# Editing a minibinder against ClpS

The target was the ATP-dependent Clp protease adapter protein ClpS from the Rhizobium/Agrobacterium group.

Target sequence: MPRKDIALKPKQQTKLQLQKPKLYKVILNNDDYTPREFVTIVLKAVFRMSADTSHRVMMTAHKFGKAVVVVCTKDIAETKSTEANDLAKEADFPLLFTTEPEE

Starting binder: SSEEIQRLLDEQLQDLHELLDKIREGKLSREEAEKNLEKHKKQYEKLKKMVKKHGGSKEFREALTIIRALFKIFERILKRRQ

Modelled complex:
């Protein structure tokens, strides 16, 4: 297939893309004490994950030590992490969600 | 028996997970969710007594802790929808 391999990104659009809001990752950190079922409950309740997605994210953290839960604006990332961490504290589990810049 | 307690704990946990899914999906009114939650709180008290009489394993007490945490989660969700 011949391409129309023309770069369709005008310089103006490239400059606008450089002004995008800074994004933050919410990170689920693995620990040896929080029951896996509680982790999936928090992912479903706070991050609105399906049962399948919550299980996959929980297993990613188990296998690799951490998992990215969501990428969003700083304010949302901090609000959701605080909400999740408060639930863990109330249940007396050491489960910890942290935030960090995407870059 | 230990097996009966385990089965009842698993059943209540499964039902609470399904309730959470319905609430997240917007499939229940606040009134329906509150009625379901109250029914589960009564069942929890029955199971708590059964676990105490059995002598209570760590696994049974952990399951009760998770159920109690789910009640707190449901209360937070329902409060925000006032």
């Amino acid at each position: 297939m011949p391409r129309k391999d023309i770069a369709l990104k005008p310089k103006q659009q490239t400059k606008l893309q450089l002004q995008k809001p800074k994004l933050y990752k919410v990170i689920l950190n693995n620990d040896d004490y929080t029951p896996r079922e509680f982790v999936t409950i928090v992912l479903k309740a706070v991050f609105r994950m399906s049962a399948d997605t919550s299980h996959r994210v929980m297993m990613t953290a188990h296998k690799f030590g951490k998992a990215v839960v969501v990428v969003c604006t700083k304010d949302i990332a901090e609000t959701k992490s605080t909400e999740a961490n408060d639930l863990a504290k109330e249940a007396d589990f050491p489960l910890l969600f942290t935030t960090e810049p995407e870059e | 028996s230990s097996e009966e307690i385990q089965r009842l704990l698993d059943e209540q946990l499964q039902d609470l997970h399904e309730l959470l899914d319905k609430i997240r999906e917007g499939k229940l009114s606040r009134e329906e969710a509150e009625k379901n939650l109250e029914k589960h709180k009564k069942q929890y008290e029955k199971l708590k007594k059964m676990v105490k009489k059995h002598g209570g394993s760590k696994e049974f007490r952990e399951a009760l802790t998770i159920i109690r945490a789910l009640f707190k989660i449901f209360e937070r969700i329902l409060k925000r929808r006032q």

All structures and outcomes here were computed, and none was tested experimentally.

## Round 1: Asp21Asn + Glu62Asp

The binder's Asp21, in helix 1, formed a salt bridge with target Lys44, while Glu62, in helix 3, rested against target Pro35. The pair was flagged as probably binding far more loosely than the starting design, which remained the parent sequence. No reliable pose emerged. Neutralizing Asp21 may have cost an anchor, but the edits were not separated.

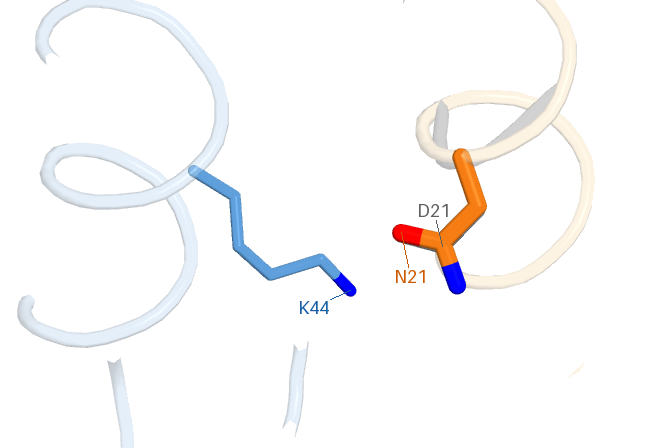
Asp21Asn laid onto the earlier pose near target Lys44, with the old side chain gray, the new one orange and target residues blue. In every panel, a dashed line is a polar contact in that particular model; only those that persist from model to model count as bonds in the text.

## Round 2: Arg24Leu

Arg24, in helix 1, touched target Arg48 and Met49 and hydrogen-bonded to the Arg48 backbone. Predicted binding improved, and the edit was carried forward. Leu24 lay against target Lys44, Ala45 and Arg48, with a backbone hydrogen bond to Arg48. Removing a positive charge from this positive patch probably helped.

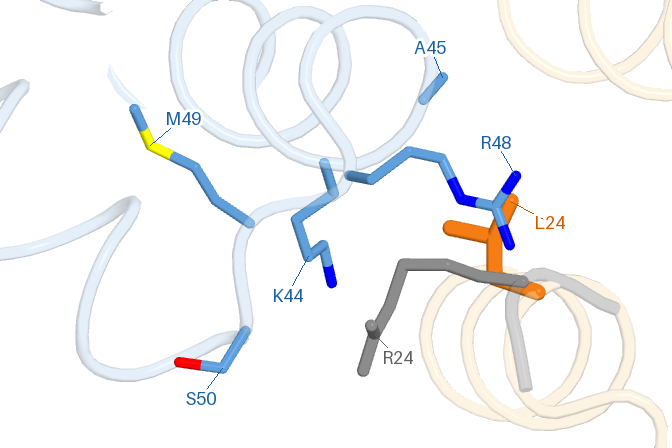
Arg24Leu near target Lys44, Ala45, Arg48 and Met49.

## Round 3: Glu62Asp + Ile73Met

In helix 3, Glu62 touched target Pro35 and Ile73 touched target Leu87. The modeled complex was strongly destabilized, so the parent sequence stayed. Asp62 made no lasting contact, Met73 reached target Ile41, Ala45 and Leu87, and Leu24 lost its backbone hydrogen bond. Methionine's longer reach may have disturbed the fit.

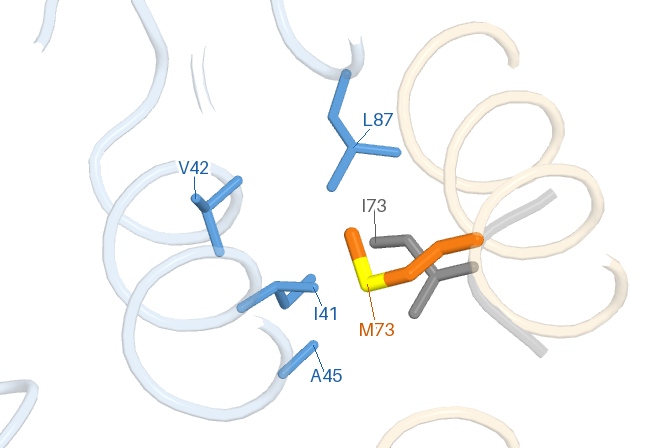
Ile73Met near target Ile41, Ala45 and Leu87.

## Round 4: Leu20His + Leu70Met

Leu20, in helix 1, grazed target Ile41 and Lys44, and Leu70, in helix 3, met Ile41. Predicted to bind much more loosely, the pair was dropped. His20 touched target Ala45 and Met70 kept Ile41, but His17 and Leu24 lost contacts. Either replacement may have unseated helix 1.

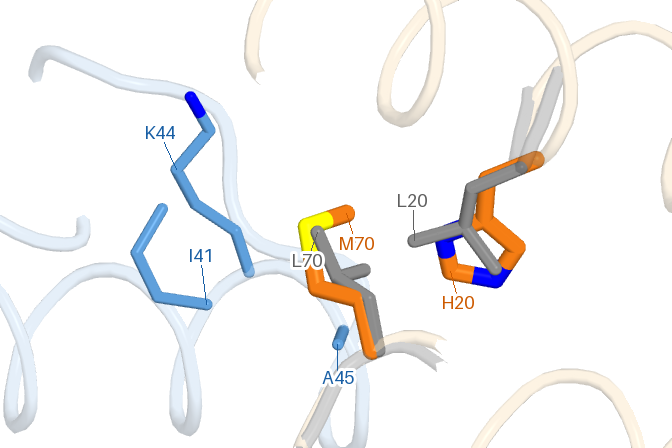
Leu20His + Leu70Met near target Ile41, Lys44 and Ala45, with the old binder laid onto the new pose.

## Round 5: Leu24Pro + Ile66Gly

Leu24 contacted target Lys44, Ala45 and Arg48, while Ile66, in helix 3, covered target Pro35 and Glu37. Predicted binding fell sharply, and neither edit was kept. The variant had no dependable pose. Proline and glycine both tend to destabilize helices, so shape may have suffered along with packing.

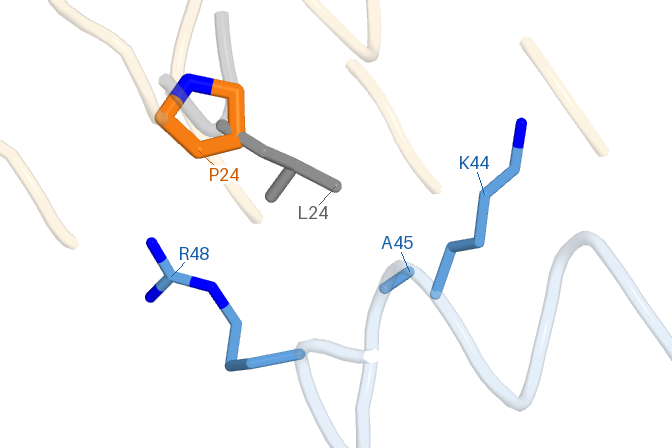
Leu24Pro laid onto the earlier pose near target Lys44, Ala45 and Arg48.

## Round 6: Leu70Ile + Arg76Leu

Leu70 touched target Ile41, and Arg76, in helix 3, leaned on target Leu87 and paired with Glu90. The modeled complex was destabilized, and the pair was discarded. Both nonpolar contacts survived, leaving the missing salt bridge as a plausible, though not isolated, cause.

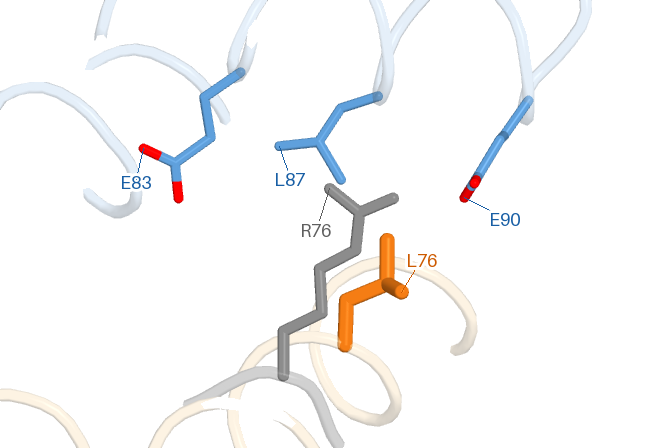
Arg76Leu near target Glu83, Leu87 and Glu90.

## Round 7: Glu62Tyr + Ile66Tyr

Glu62 and Ile66 both met target Pro35, and Ile66 also met target Glu37. This variant was flagged as probably far looser and was set aside. Tyr62 reached target Tyr33 and Tyr66 added target Phe38, but His17 and Leu24 lost hydrogen bonds. The bulky rings may have shifted the binder.

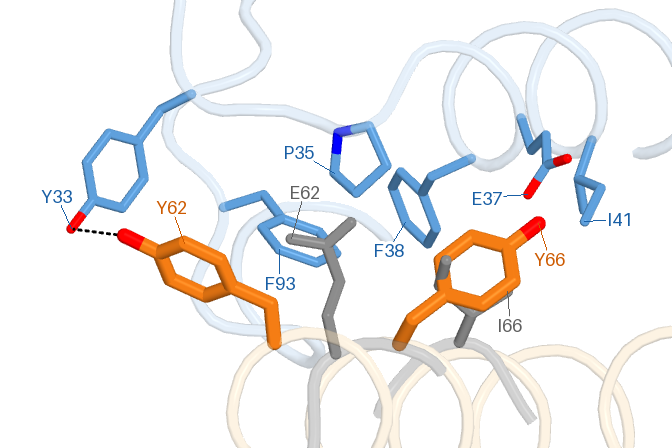
Glu62Tyr + Ile66Tyr near target Tyr33, Pro35, Glu37 and Phe38.

## Round 8: Lys72Gln + Arg76Ala

Lys72 and Arg76, a turn apart in helix 3, both formed salt bridges with target Glu90. Expected binding dropped steeply, leaving the parent sequence unchanged. Gln72 still touched Glu90 but without a charge, and Ala76 lost contact. Stripping both positive charges from this acidic patch was the likely problem.

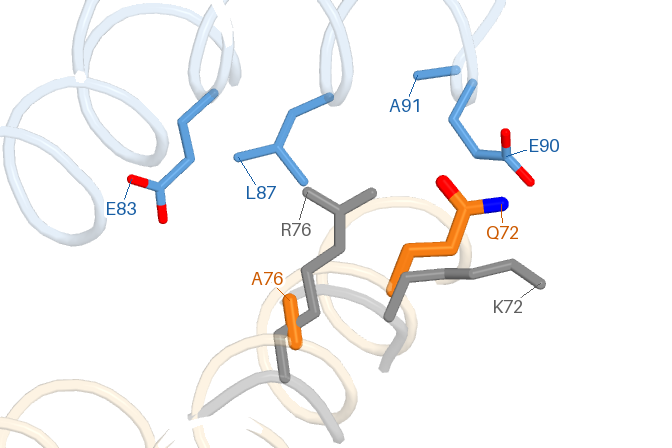
Lys72Gln + Arg76Ala near target Glu83, Leu87 and Glu90.

## Round 9: His17Asp + Ala69Thr

His17, in helix 1, hydrogen-bonded to target Glu37 and touched Ile41, while Ala69, in helix 3, faced target Phe38. The modeled complex was stabilized, and both edits joined the parent sequence. Asp17 formed a salt bridge with target Lys44, Thr69 kept Phe38, and Ile66 gained it. Better charge pairing, fuller packing or both could have contributed.

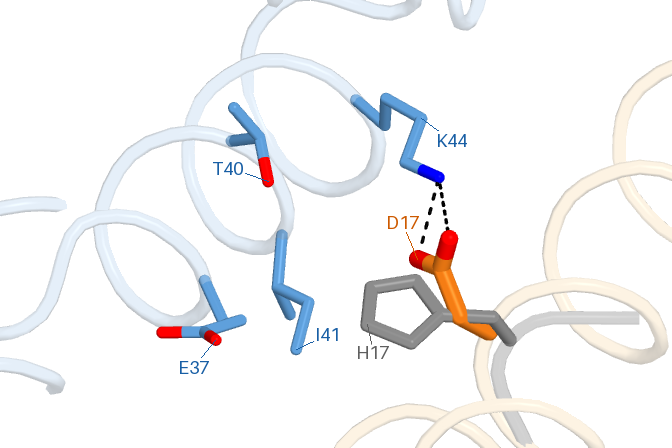
His17Asp near target Glu37, Ile41 and Lys44.

## Round 10: Asp21Trp + Leu24Glu

Asp21 paired with target Lys44, and Leu24 lay against the same residue. The variant was predicted to be far looser and was rejected. Trp21 found no stable partner, Glu24 only brushed target Ala45 and Arg48, and Leu20 lost Lys44. An acid at 24 apparently could not replace the lost bridge and packing.

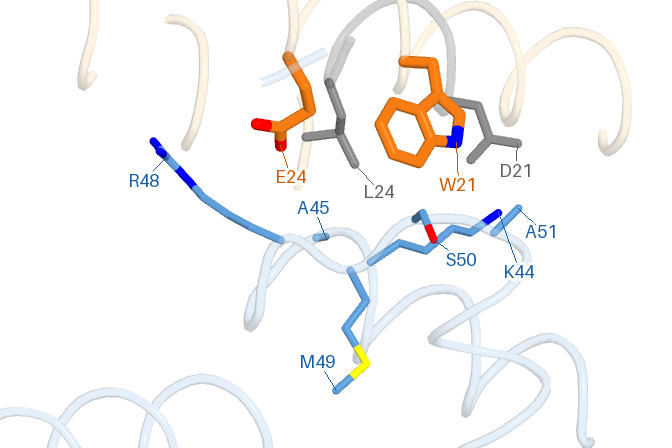
Asp21Trp + Leu24Glu near target Lys44, Ala45 and Arg48.

## Round 11: Asp17Gly + Lys72Arg

Asp17 bridged to target Lys44, and Lys72 to target Glu90. Computed binding was greatly reduced, so the parent sequence stood. Arg72 preserved its bridge, whereas Gly17 scarcely reached Lys44 and Leu20 lost it. That pointed toward glycine, which removed a charge and may have loosened the helix.

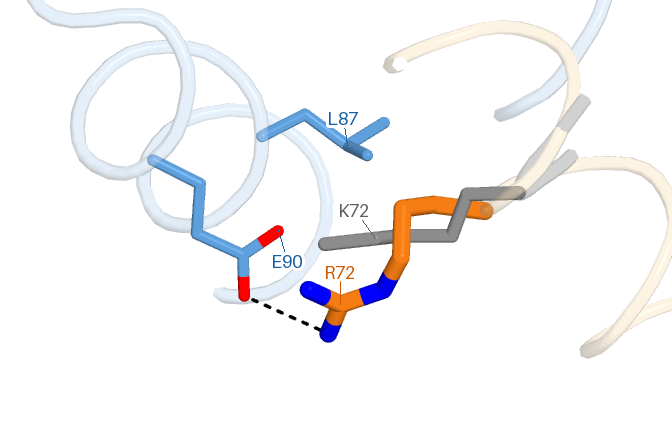
Lys72Arg near target Leu87 and Glu90.

## Round 12: Leu20Met + Arg76Gln

Leu20 touched target Lys44, and Arg76 now paired with target Glu83. The modeled complex was much less stable, and the edits were dropped. Met20 kept Lys44 but Leu24 lost it, and Gln76 made no persistent contact. Binder Arg80 picked up Glu83, apparently without compensating. Either edit could have been responsible.

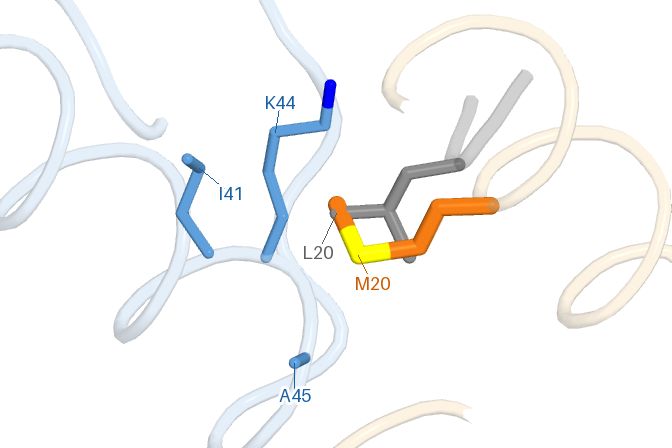
Leu20Met near target Ile41, Lys44 and Ala45.

## Round 13: Lys72Ile

Lys72 lay along target Glu90 in a salt bridge. The edit was flagged as probably indistinguishable from the parent sequence and was not adopted. Ile72 skimmed target Leu87 and Glu90, while binder Arg68 took over the bridge, perhaps offsetting the loss.

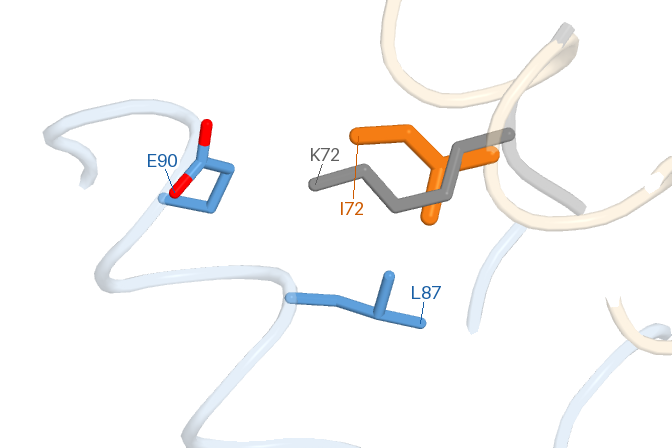
Lys72Ile near target Leu87 and Glu90.

## Round 14: Lys72His

This edit again replaced the lysine paired with target Glu90. Predicted binding was essentially unchanged, and lysine stayed. His72 hardly met Glu90 and no substitute bridge appeared, suggesting that this pairing was dispensable. In hindsight, Arg76Ala was the likelier cause in round 8.

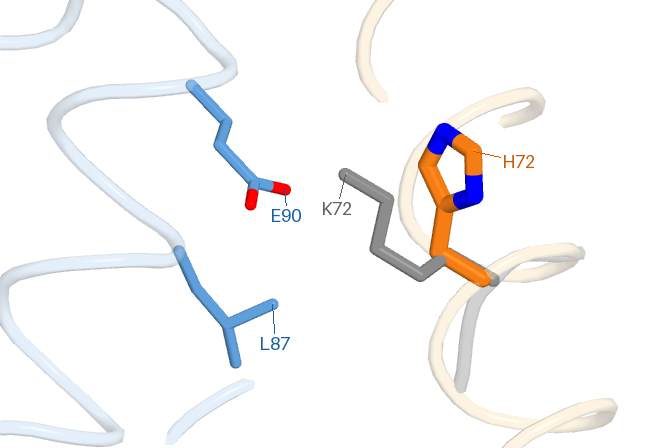
Lys72His near target Leu87 and Glu90.

## Round 15: Glu18Asp

Glu18, in helix 1, had no regular contact with the target. The modeled complex was about as stable as before, and the edit was not kept. Asp18 also stayed clear and retained the charge, which probably explained the result. Elsewhere, Arg80 gained a bridge to target Glu83 without evident benefit.

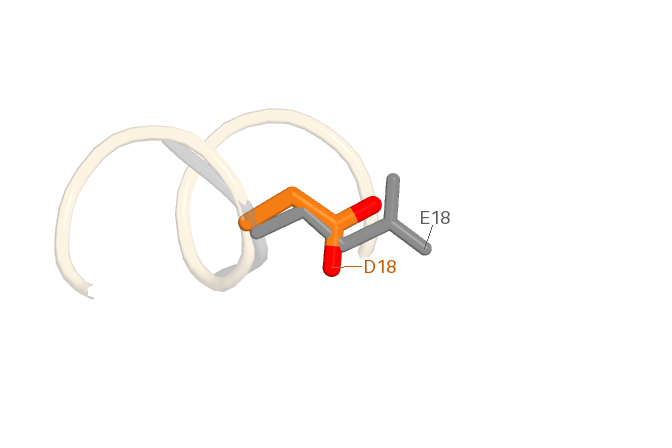
Glu18Asp, with no target residue close enough to be drawn.

## Round 16: Leu37Val + Glu62Asp

The binder's Leu37, in helix 2, lay away from the target, while Glu62 now touched target Phe93. The pair was predicted to bind more tightly and became the parent sequence. Val37 stayed off the interface, and Asp62 met both target Pro35 and Phe93. The shorter acid may have fitted better, or valine may have adjusted the binder's fold. Glu62Asp's presence here cast suspicion on its partners in rounds 1 and 3, although the background had changed.

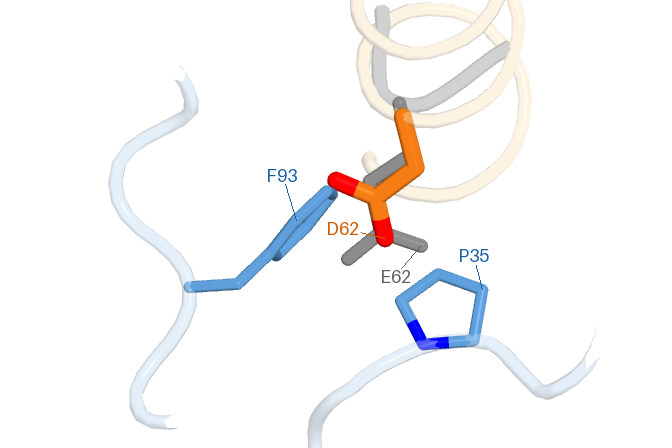
Glu62Asp near target Pro35 and Phe93.

## Round 17: Asp62Phe + Ile73Trp

Asp62 touched target Pro35 and Phe93, and Ile73 touched target Ala45 and Leu87. Predicted binding was far weaker, so both edits were discarded. Phe62 added target Tyr33 and Trp73 hydrogen-bonded to target Glu83, but Leu24 lost target Lys44. As in round 7, large rings may have displaced the binder despite adding contacts.

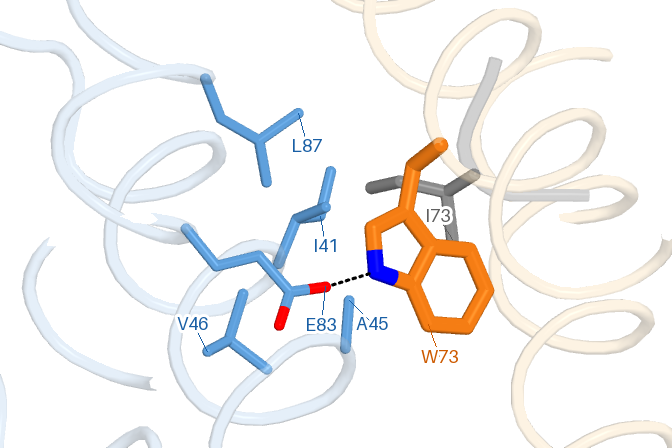
Ile73Trp near target Ala45, Glu83 and Leu87.

## The final design

The best design came from round 16 and carried His17Asp + Arg24Leu + Leu37Val + Glu62Asp + Ala69Thr. It was predicted to bind far better than the start, with a confidently modeled interface.

Final binder: SSEEIQRLLDEQLQDLDELLDKILEGKLSREEAEKNVEKHKKQYEKLKKMVKKHGGSKEFRDALTIIRTLFKIFERILKRRQ

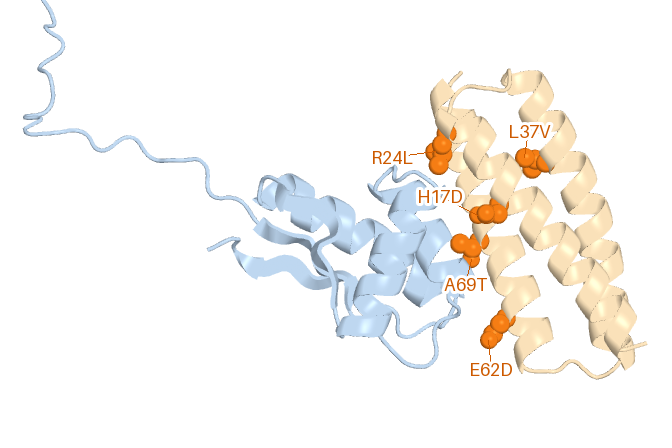
The final complex, with the target pale blue, the binder pale orange and side chains that differ from the start as orange spheres.

## What this target wants from a binder

On helix 1, the predictions favored aspartates at 17 and 21 to pair with target Lys44, and leucines at 20 and 24 to lie against it. Leucine in place of arginine at 24, beside target Arg48, was the only gain traced to a single edit.

On helix 3, they favored modestly sized side chains over the target's nonpolar surface: Asp62 at Pro35 and Phe93, Thr65 at Ala91 and Phe93, Ile66 at Pro35 and Phe38, Thr69 at Phe38, Leu70 at Ile41, and Ile73 at Ala45 and Leu87. Position 72 tolerated uncharged residues. Arg76, near target Glu83 and Glu90, seemed worth keeping: every variant replacing it fared worse, although it made no lasting contact in the final model.

The predictions disfavored aromatic rings at 62, 66 and 73, glycine or proline in the contacting helices, and loss of the acids facing target Lys44. These warnings all came from paired edits, so they applied more firmly to the combinations than to any one residue.